Design review of an antibody Fv against a DUF6624 protein

The target is a DUF6624 domain-containing protein from Streptomycetaceae.

Target sequence: MADHVDEGLRTELLARMDRDQQAREALGPAATDEEWARVNAVDADNTPWIMTVIAARGWPGRSLVGDDGATAAWLLVQHAPLEAQLTALPLLASAVAVGDAAFRDFAWLLDRIRMRQQLPQVFGSQFTRDRPSDPWQVYPMEKPEAAVDALRAAIGVDRVDTTRGILNPGT

Starting Fv, numbered sequentially along each chain: VH: EVQLVESGGGLVQPGGSLRLSCAASGFTVINVWVHWVRQAPGKGLEWVASINPGEGATYYADSVKGRFTISADTSKNTAYLQMNSLRAEDTAVYYCARDVFVGFTYFILYWGQGTLVTVSS VL: DIQMTQSPSSLSASVGDRVTITCRASQSIGFYLAWYQQKPGKAPKLLIYSASKLLSGVPSRFSGSRSGTDFTLTISSLQPEDFATYYCQQDNNNSYTFGQGTKVEIK

Modelled complex:
């Protein structure tokens, strides 16, 4: 029953997550057009693949791909174009409702979608900066930070200020 | 302020049982990962078990599977480690710890002070 | 379980020395590696997360890097308060693994 993990799919998800993260780690404050093109090429390869998986299998949750595979699936969608994110969001929500995906992943995807729609975020998960040398700042939130911290506590995520401090060491 | 306070350590005979408690304050345990990590005298750190009560998830190191049970009582904001069939090699300081999620990964940021478990006849 | 092989197990160094500690994962763990410092009788203290990111409040003489499954903690100029035991730790799947530790002692 619990052993229906698709190990082939899980392995591919983890490999694609590693490629995604390697490309992004190479980006520095003065990232070149070539470095950005590499990130874009990785995303362009990953997005149709994950969306094909979702169309065929539904949201790849813990029961299908394990905890780490489910995190990888979420990350690929987190970095996908807005249309793909909008398609995936209700499927992720349904997986969360039955315990097959993390509520944090839903919260992050929702906030990413709202930021891309130029709307204030709900959970304070998205941080931005104007220049690569600037400190990371939380993207505008719909509610005051104290109210957002209460929502974050309810889903097991630390206060916004804790995340801000971790993202901006020494500042 | 996030705090974790372990209790329940002590001396126990081989084959015995002991229950450790981790009282949390400054956060609620229901939606976070709480870990038990142990350290035998003069030795390194060894992860033992993890729980996220809200996700209904538990994980165990191979060395303790079948003997130890991690649990939580969200009404008391406390995690527990039930240790059964104890062996001499389970002698260690047991830390309760909690991770944070940043940069698409979890890492342990908050640690308790530890509680000593000694398994000896 | 993923094995984390840490080296050296101990080293002796003088104040001002450059110290390098390595950790090798038995399989790919991406960037999901942290470095901890532990002094006798104290709980571990986080220094580096995501392989290379310095925790707020940790001195800039500490740095981390990754090459494939090999991870390195570097102390550029050892200070008296840096004599301690250092551990790497991964959590890239359903289990969590620490390296065996590296004790940094005064020469």
């Amino acid at each position: 029953m619990a052993d229906h993990v698709d190990e082939g799919l899980r392995t591919e998800l983890l490999a694609r997550m590693d490629r995604d993260q390697q490309a992004r780690e190479a980006l520095g404050p003065a990232a070149t057009d070539e470095e950005w093109a590499r990130v874009n090429a990785v995303d362009a390869d990953n997005t149709p693949w994950i969306m094909t998986v979702i169309a065929a299998r539904g949201w790849p949750g813990r029961s299908l791909v394990g905890d780490d595979g489910a995190t990888a699936a979420w990350l690929l969608v987190q970095h996908a174009p807005l249309e793909a994110q909008l398609t995936a969001l209700p499927l992720l929500a349904s997986a969360v409702a039955v315990g097959d995906a993390a509520f944090r992943d839903f919260a992050w995807l929702l906030d990413r979608i709202r930021m891309r729609q130029q709307l204030p975020q709900v959970f304070g998960s998205q941080f931005t900066r104007d220049r690569p040398s600037d400190p990371w700042q939380v993207y505008p939130m719909e509610k005051p930070e104290a109210a957002v911290d209460a929502l974050r506590a309810a889903i097991g995520v630390d206060r916004v200020d804790t995340t801000r401090g971790i993202l901006n060491p020494g500042t | 302020e996030v705090q974790l306070v372990e209790s329940g350590g002590g001396l126990v005979q081989p084959g015995g049982s002991l229950r450790l408690s981790c009282a949390a304050s400054g956060f609620t345990v229901i939606n976070v990962w709480v870990h038990w990590v142990r350290q035998a005298p003069g030795k390194g750190l060894e992860w033992v078990a993890s729980i996220n009560p809200g996700e209904g998830a538990t994980y165990y190191a191979d060395s303790v599977k079948g003997r130890f049970t991690i649990s939580a009582d969200t009404s008391k904001n406390t995690a527990y480690l039930q240790m059964n069939s104890l062996r001499a090699e389970d002698t260690a300081v047991y830390y309760c710890a909690r991770d944070v999620f940043v940069g698409f990964t979890y890492f342990i940021l908050y640690w308790g002070q530890g509680t000593l478990v000694t398994v000896s006849s | 379980d993923i094995q984390m092989t840490q080296s050296p197990s101990s080293l002796s160094a003088s104040v001002g020395d450059r110290v390098t500690i390595t950790c090798r994962a038995s399989q790919s763990i991406g960037f999901y590696l942290a470095w901890y410092q532990q002094k006798p009788g104290k709980a571990p203290k986080l220094l580096i997360y995501s392989a290379s990111k310095l925790l707020s409040g940790v001195p800039s003489r500490f740095s981390g890097s990754r090459s494939g499954t090999d991870f390195t903690l570097t102390i550029s100029s050892l200070q008296p308060e840096d004599f301690a035991t250092y551990y790497c730790q991964q959590d890239n799947n359903n289990s969590y693994t620490f390296g065996q530790g590296t004790k940094v002692e005064i020469k």

All structures and outcomes here are predictions from computation, and none has been checked by experiment.

The first design makes the swap VH F101Y in CDR-H3, and predicted binding is essentially unchanged. Neither version settles into a reliable position on the target, so the added hydroxyl cannot be assigned a partner. The starting Fv remains the parent.

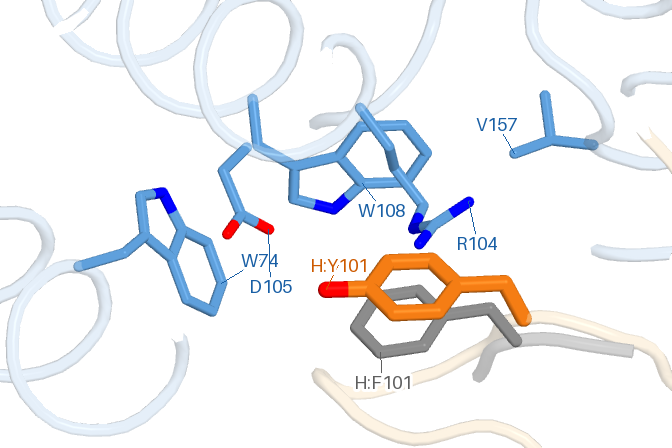
VH F101Y near target W74, R104, D105, W108 and V157, with the old side chain gray, the new one orange and target residues blue. These views use one predicted model apiece and draw its polar contacts as dashes; the text counts only contacts that most of the models share.

VH F101L, at the same position, also leaves expected affinity about level. Leucine trades the ring for a smaller aliphatic group, but the placement is still too uncertain to read contacts from. The swap is not kept.

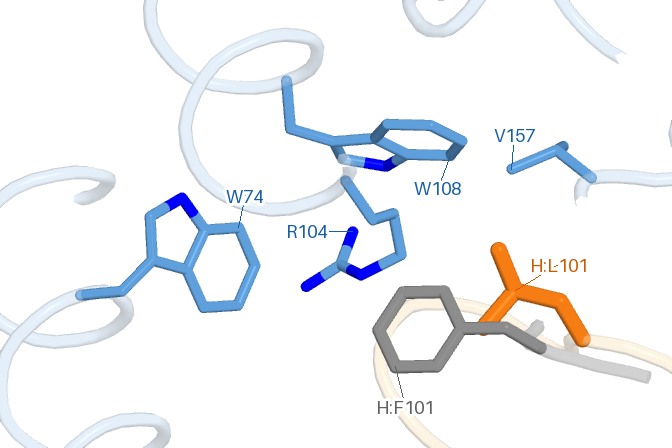
VH F101L beside target W74, R104, W108 and V157.

In CDR-H1, VH N31L is predicted to diminish binding. Leucine gives up the hydrogen-bonding amide of asparagine, although without a dependable pose that is only a possible cause. N31 stays.

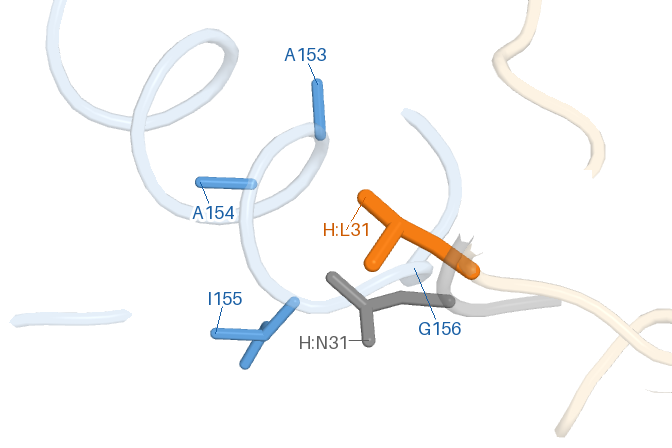
VH N31L with target A153, A154, I155 and G156.

Next door, with VH V32Y, the modelled interface improves. The Fv now has a credible pose, in which Y32 lies against the target loop residues G156 and V157 and hydrogen bonds to the V157 backbone. Glycine leaves the main chain exposed, which plausibly suits a flat ring with a polar tip. This design becomes the parent.

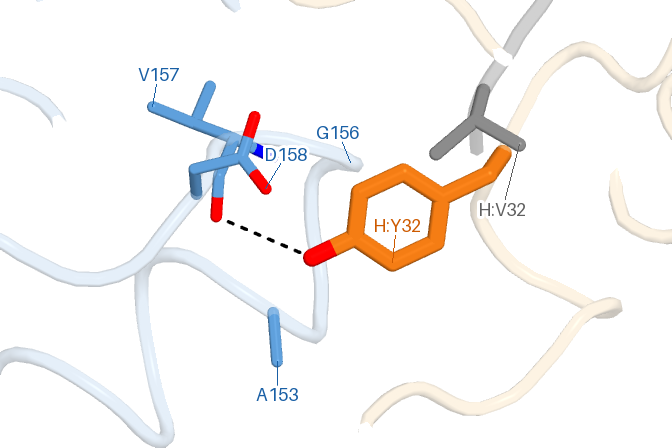
VH V32Y alongside target A153, G156, V157 and D158.

VL L55M, in CDR-L2, is expected to enhance affinity. Both side chains rest on target I166, while elsewhere VL N93 loses its packing against target D67 and D68. Flexible methionine may fit the isoleucine better, but the contacts show no clear reason for the gain. M55 is carried forward.

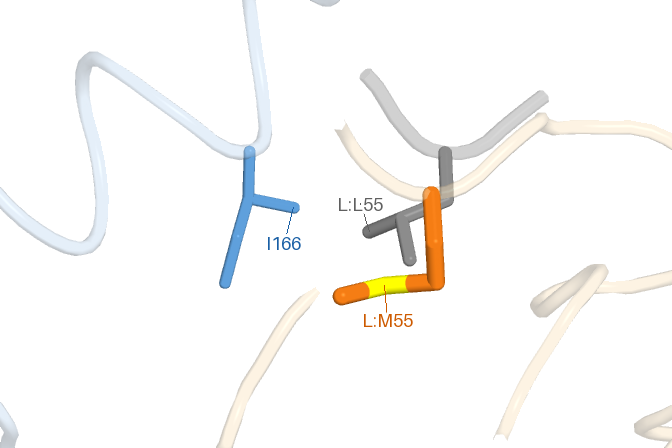
VL L55M next to target I166.

The framework swap VL Y49R makes little difference to predicted binding. Arginine meets target I166 as tyrosine does, presumably through the aliphatic part of its side chain. VH F104 picks up target Q78 and VL S56 bonds to the backbone of target G165, while VL F31 loses target Q22. The parent keeps Y49.

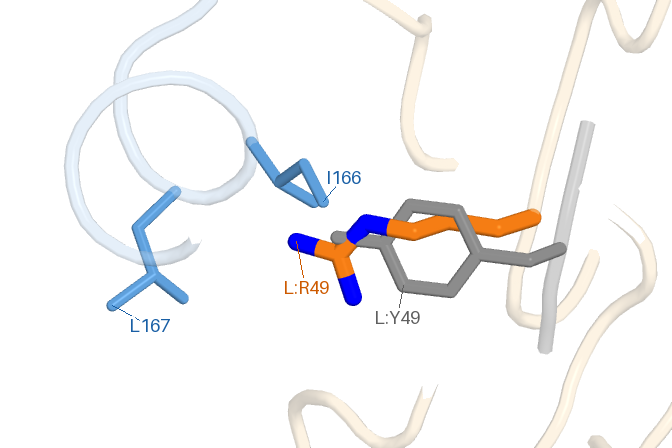
VL Y49R with target I166 and L167.

When CDR-H2 takes VH E55Q, the modelled interface deteriorates. The glutamate's salt bridge with target R62 becomes a hydrogen bond from a neutral amide. New contacts from VH V100 and VL Y49 to target I166 do not make up the difference. Since the two side chains are nearly the same shape, the charge is probably what matters, and E55 is retained.

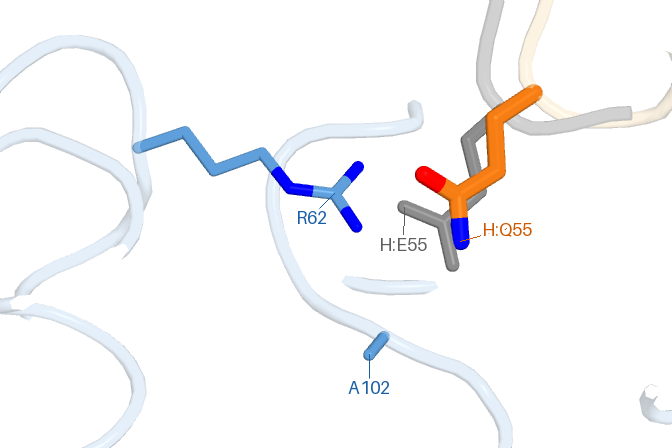
VH E55Q near target R62 and A102.

VL L54W, in CDR-L2, has no appreciable effect on expected affinity. Leucine only grazes target P169, whereas tryptophan packs against it. Aromatic rings often pair well with proline, but covering this loop residue seems to add little. The parent is unchanged.

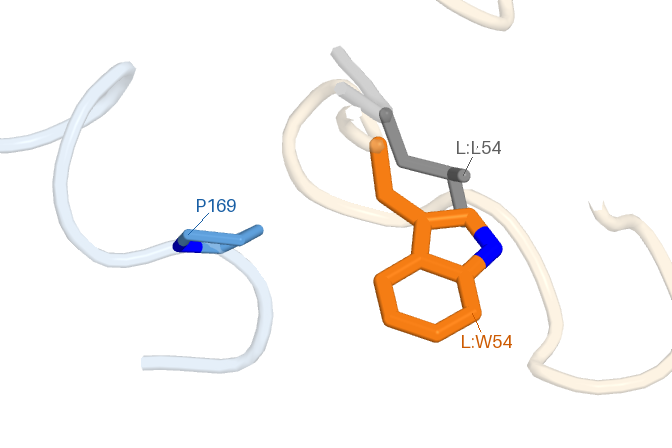
VL L54W beside target P169.

Removing a CDR-H3 side chain with VH F104G is predicted to diminish binding. Phenylalanine sits on target W74 and L75, and glycine manages only a faint touch on target T71. In this parent the lost hydrophobic packing apparently goes uncompensated, so F104 stays.

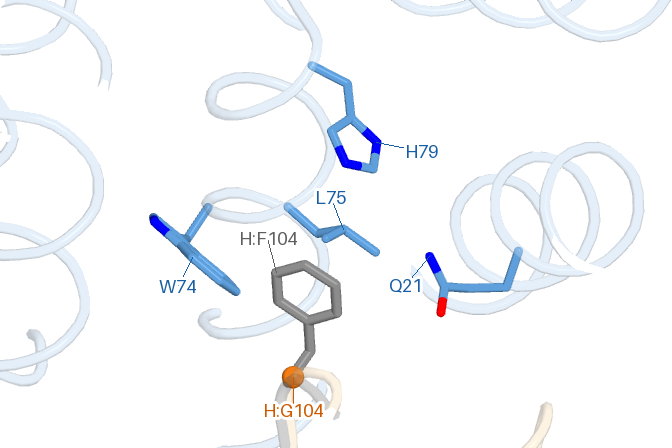
VH F104G with target Q21, W74, L75 and H79.

VL G30Y, in CDR-L1, is predicted to boost binding. Where glycine hardly reaches target D18, tyrosine lies across both L14 and D18, a turn apart on a target helix. Neighbouring VL F31 shifts from target Q22 and E25 to M17, and VL S56 gains a hydrogen bond to the backbone of target G165. Covering the helix's nonpolar L14 and M17 is a likely source of the benefit. This is the new parent.

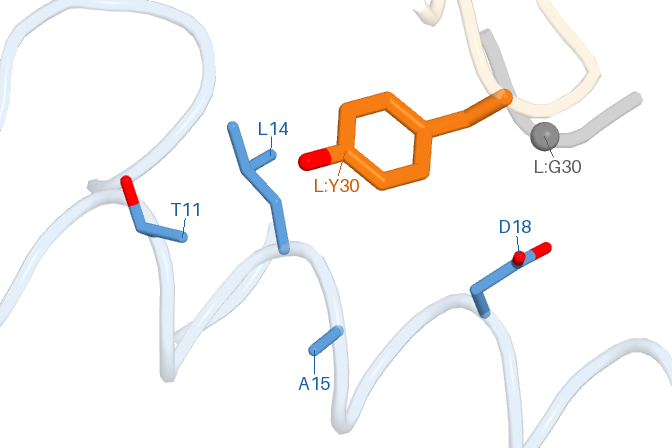
VL G30Y against target T11, L14, A15 and D18.

Pairing VH Y32V with VH F104Q is expected to reduce affinity. Valine still touches target G156 but loses both the packing and the backbone hydrogen bond at V157. Glutamine keeps target W74 and L75 but not the M17 and Q21 that F104 reaches in this parent. VH N31 also moves from target A153 and A154 to I155, and VH T28 takes over the bond to the A153 backbone. Undoing the helpful V32Y is a reasonable suspect, though the two effects cannot be separated. Both swaps are dropped.

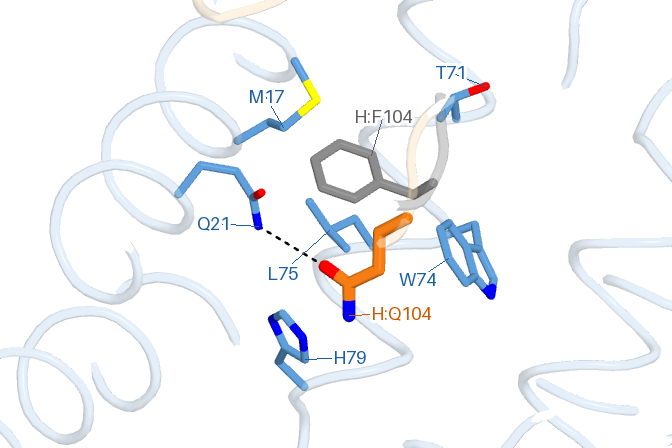
VH F104Q, one of the paired swaps, with target M17, Q21, T71, W74, L75 and H79.

With VL Y32F in CDR-L1, the modelled interface holds steady. Either ring packs on target M17, which suggests that the hydroxyl contributes little here. The parent keeps its tyrosine.

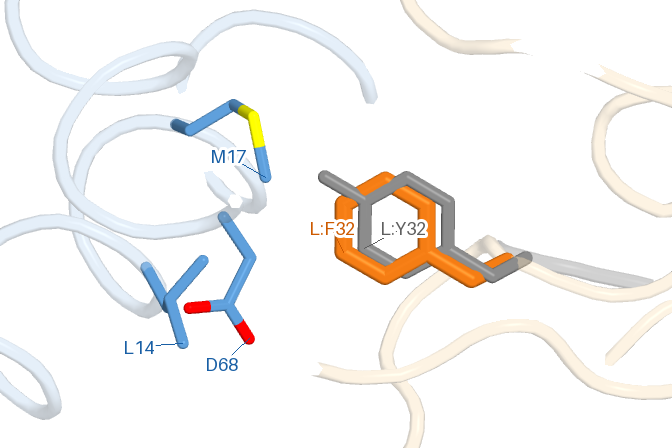
VL Y32F near target L14, M17 and D68.

Made on the current parent, VH F101Y is expected to enhance affinity. Tyrosine preserves the phenylalanine's packing on target R104 and W108 and extends it to V157. The same swap was neutral in the starting Fv, so the slightly longer side chain may help only once other contacts hold the loop in position. Y101 is carried forward.

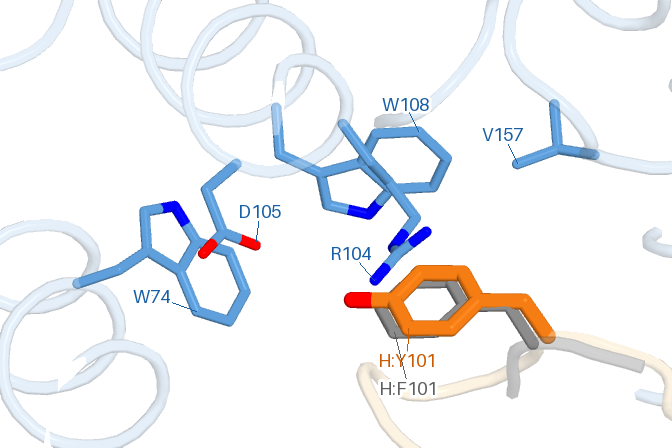
VH F101Y in this parent, among target W74, R104, D105, W108 and V157.

The modelled interface deteriorates with VL F31W in CDR-L1. Tryptophan touches the same target residues, M17 and Q21, but VH F104 loses Q21 and VL Y32 loses M17. The larger ring appears to crowd its neighbours off the helix without reaching anything new. F31 is retained.

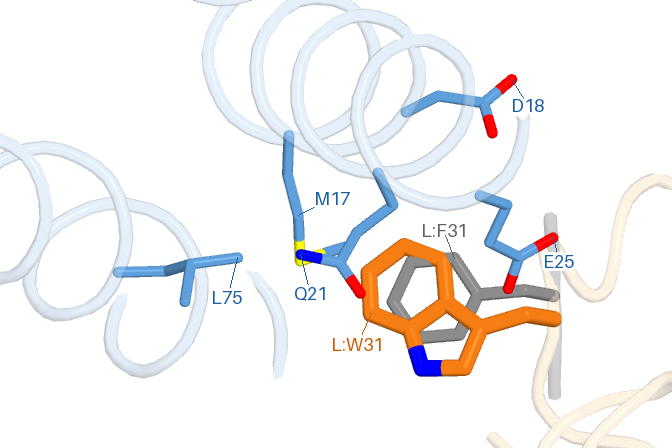
VL F31W with target M17, D18, Q21, E25 and L75.

Together, VH F104G and the CDR-L3 swap VL N92F are predicted to boost binding. Glycine surrenders the packing on target Q21, W74 and L75, and only brushes T71, W74 and D105. VL F92 packs on target L14 and D68, where asparagine scarcely met D68. Meanwhile target R104 gains a salt bridge from VH E55 and a hydrogen bond from the VH N31 backbone, and VH Y101 bonds to the backbone of target D105.

F104G alone was unfavorable in an earlier parent. Here the new ring may offset that loss, or the smaller residue may let VH settle closer to target R104. N92F is never tried alone, so the credit belongs to the pair, and both swaps enter the parent.

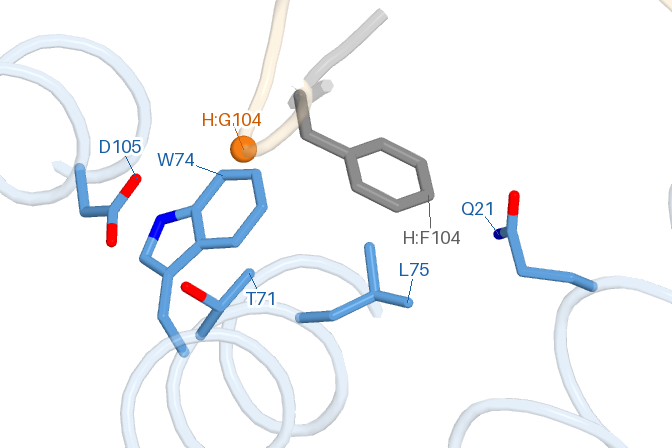
VH F104G, made together with VL N92F, near target Q21, T71, W74, L75 and D105.

VH T105Q, in CDR-H3, leaves predicted binding much as it is. Threonine has no consistent target contact, while glutamine reaches far enough to hydrogen bond with target Q21. Such a bond may do little more than replace bonds to water. The swap is not adopted.

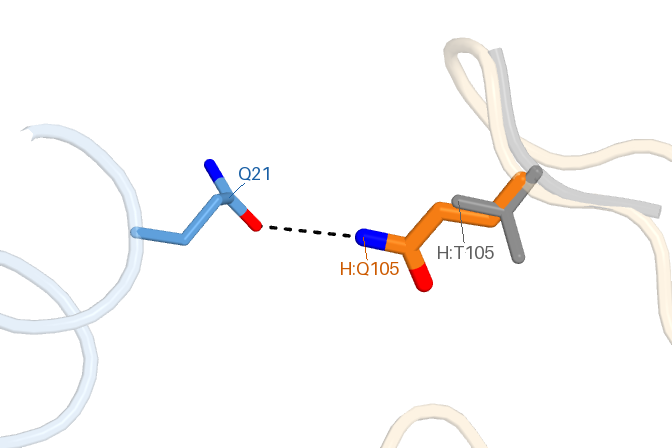
VH T105Q beside target Q21.

The best design overall carries VH V32Y, F101Y and F104G with VL G30Y, L55M and N92F. Its modelled interface is confidently placed and far better than that of the starting Fv.

Final sequence: VH: EVQLVESGGGLVQPGGSLRLSCAASGFTVINYWVHWVRQAPGKGLEWVASINPGEGATYYADSVKGRFTISADTSKNTAYLQMNSLRAEDTAVYYCARDVYVGGTYFILYWGQGTLVTVSS VL: DIQMTQSPSSLSASVGDRVTITCRASQSIYFYLAWYQQKPGKAPKLLIYSASKLMSGVPSRFSGSRSGTDFTLTISSLQPEDFATYYCQQDFNNSYTFGQGTKVEIK

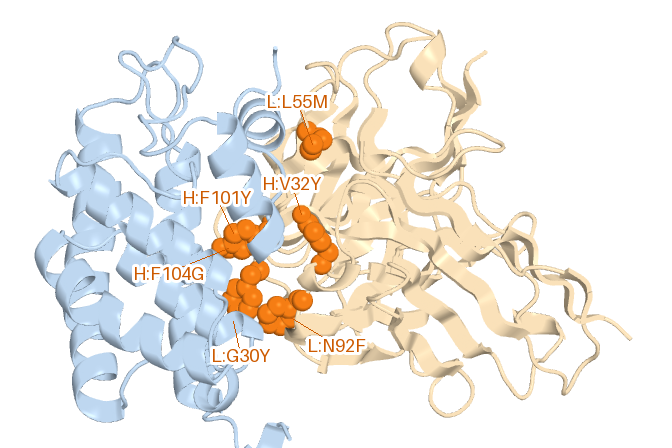
The whole final complex, with the target pale blue, the binder pale orange and side chains that differ from the start as orange spheres.

For this target, the predictions favor aromatic cover along the helix bearing L14, M17, D18 and Q21. VL Y30, F31, Y32 and F92 provide it, and VL R66 adds a salt bridge to target D18. Phenylalanine serves as well as tyrosine at VL 32, but tryptophan at VL 31 is best avoided.

Around target R104, the models favor tyrosine and a negative charge. VH Y101 packs on R104 and W108 and hydrogen bonds to D105, VH Y106 also engages R104, and VH E55 bridges to both R62 and R104, so it should stay acidic. Along target A153 to D158, the preferred arrangement has VH N31 bonding to the backbone, VH Y32 lying on G156 and VH R98 pairing with D158. Leucine at VH 31 fares worse, though it is tried only before a clear pose emerges. Target I166 takes nonpolar packing from VH V102 and F107 and VL Y49 and M55, with methionine preferred to leucine at VL 55.

Extra contacts from VL 54 to target P169 or from VH 105 to target Q21 bring no predicted gain. Removing the VH F104 ring is favored only in the later parent and alongside VL N92F, so those two swaps are best kept together.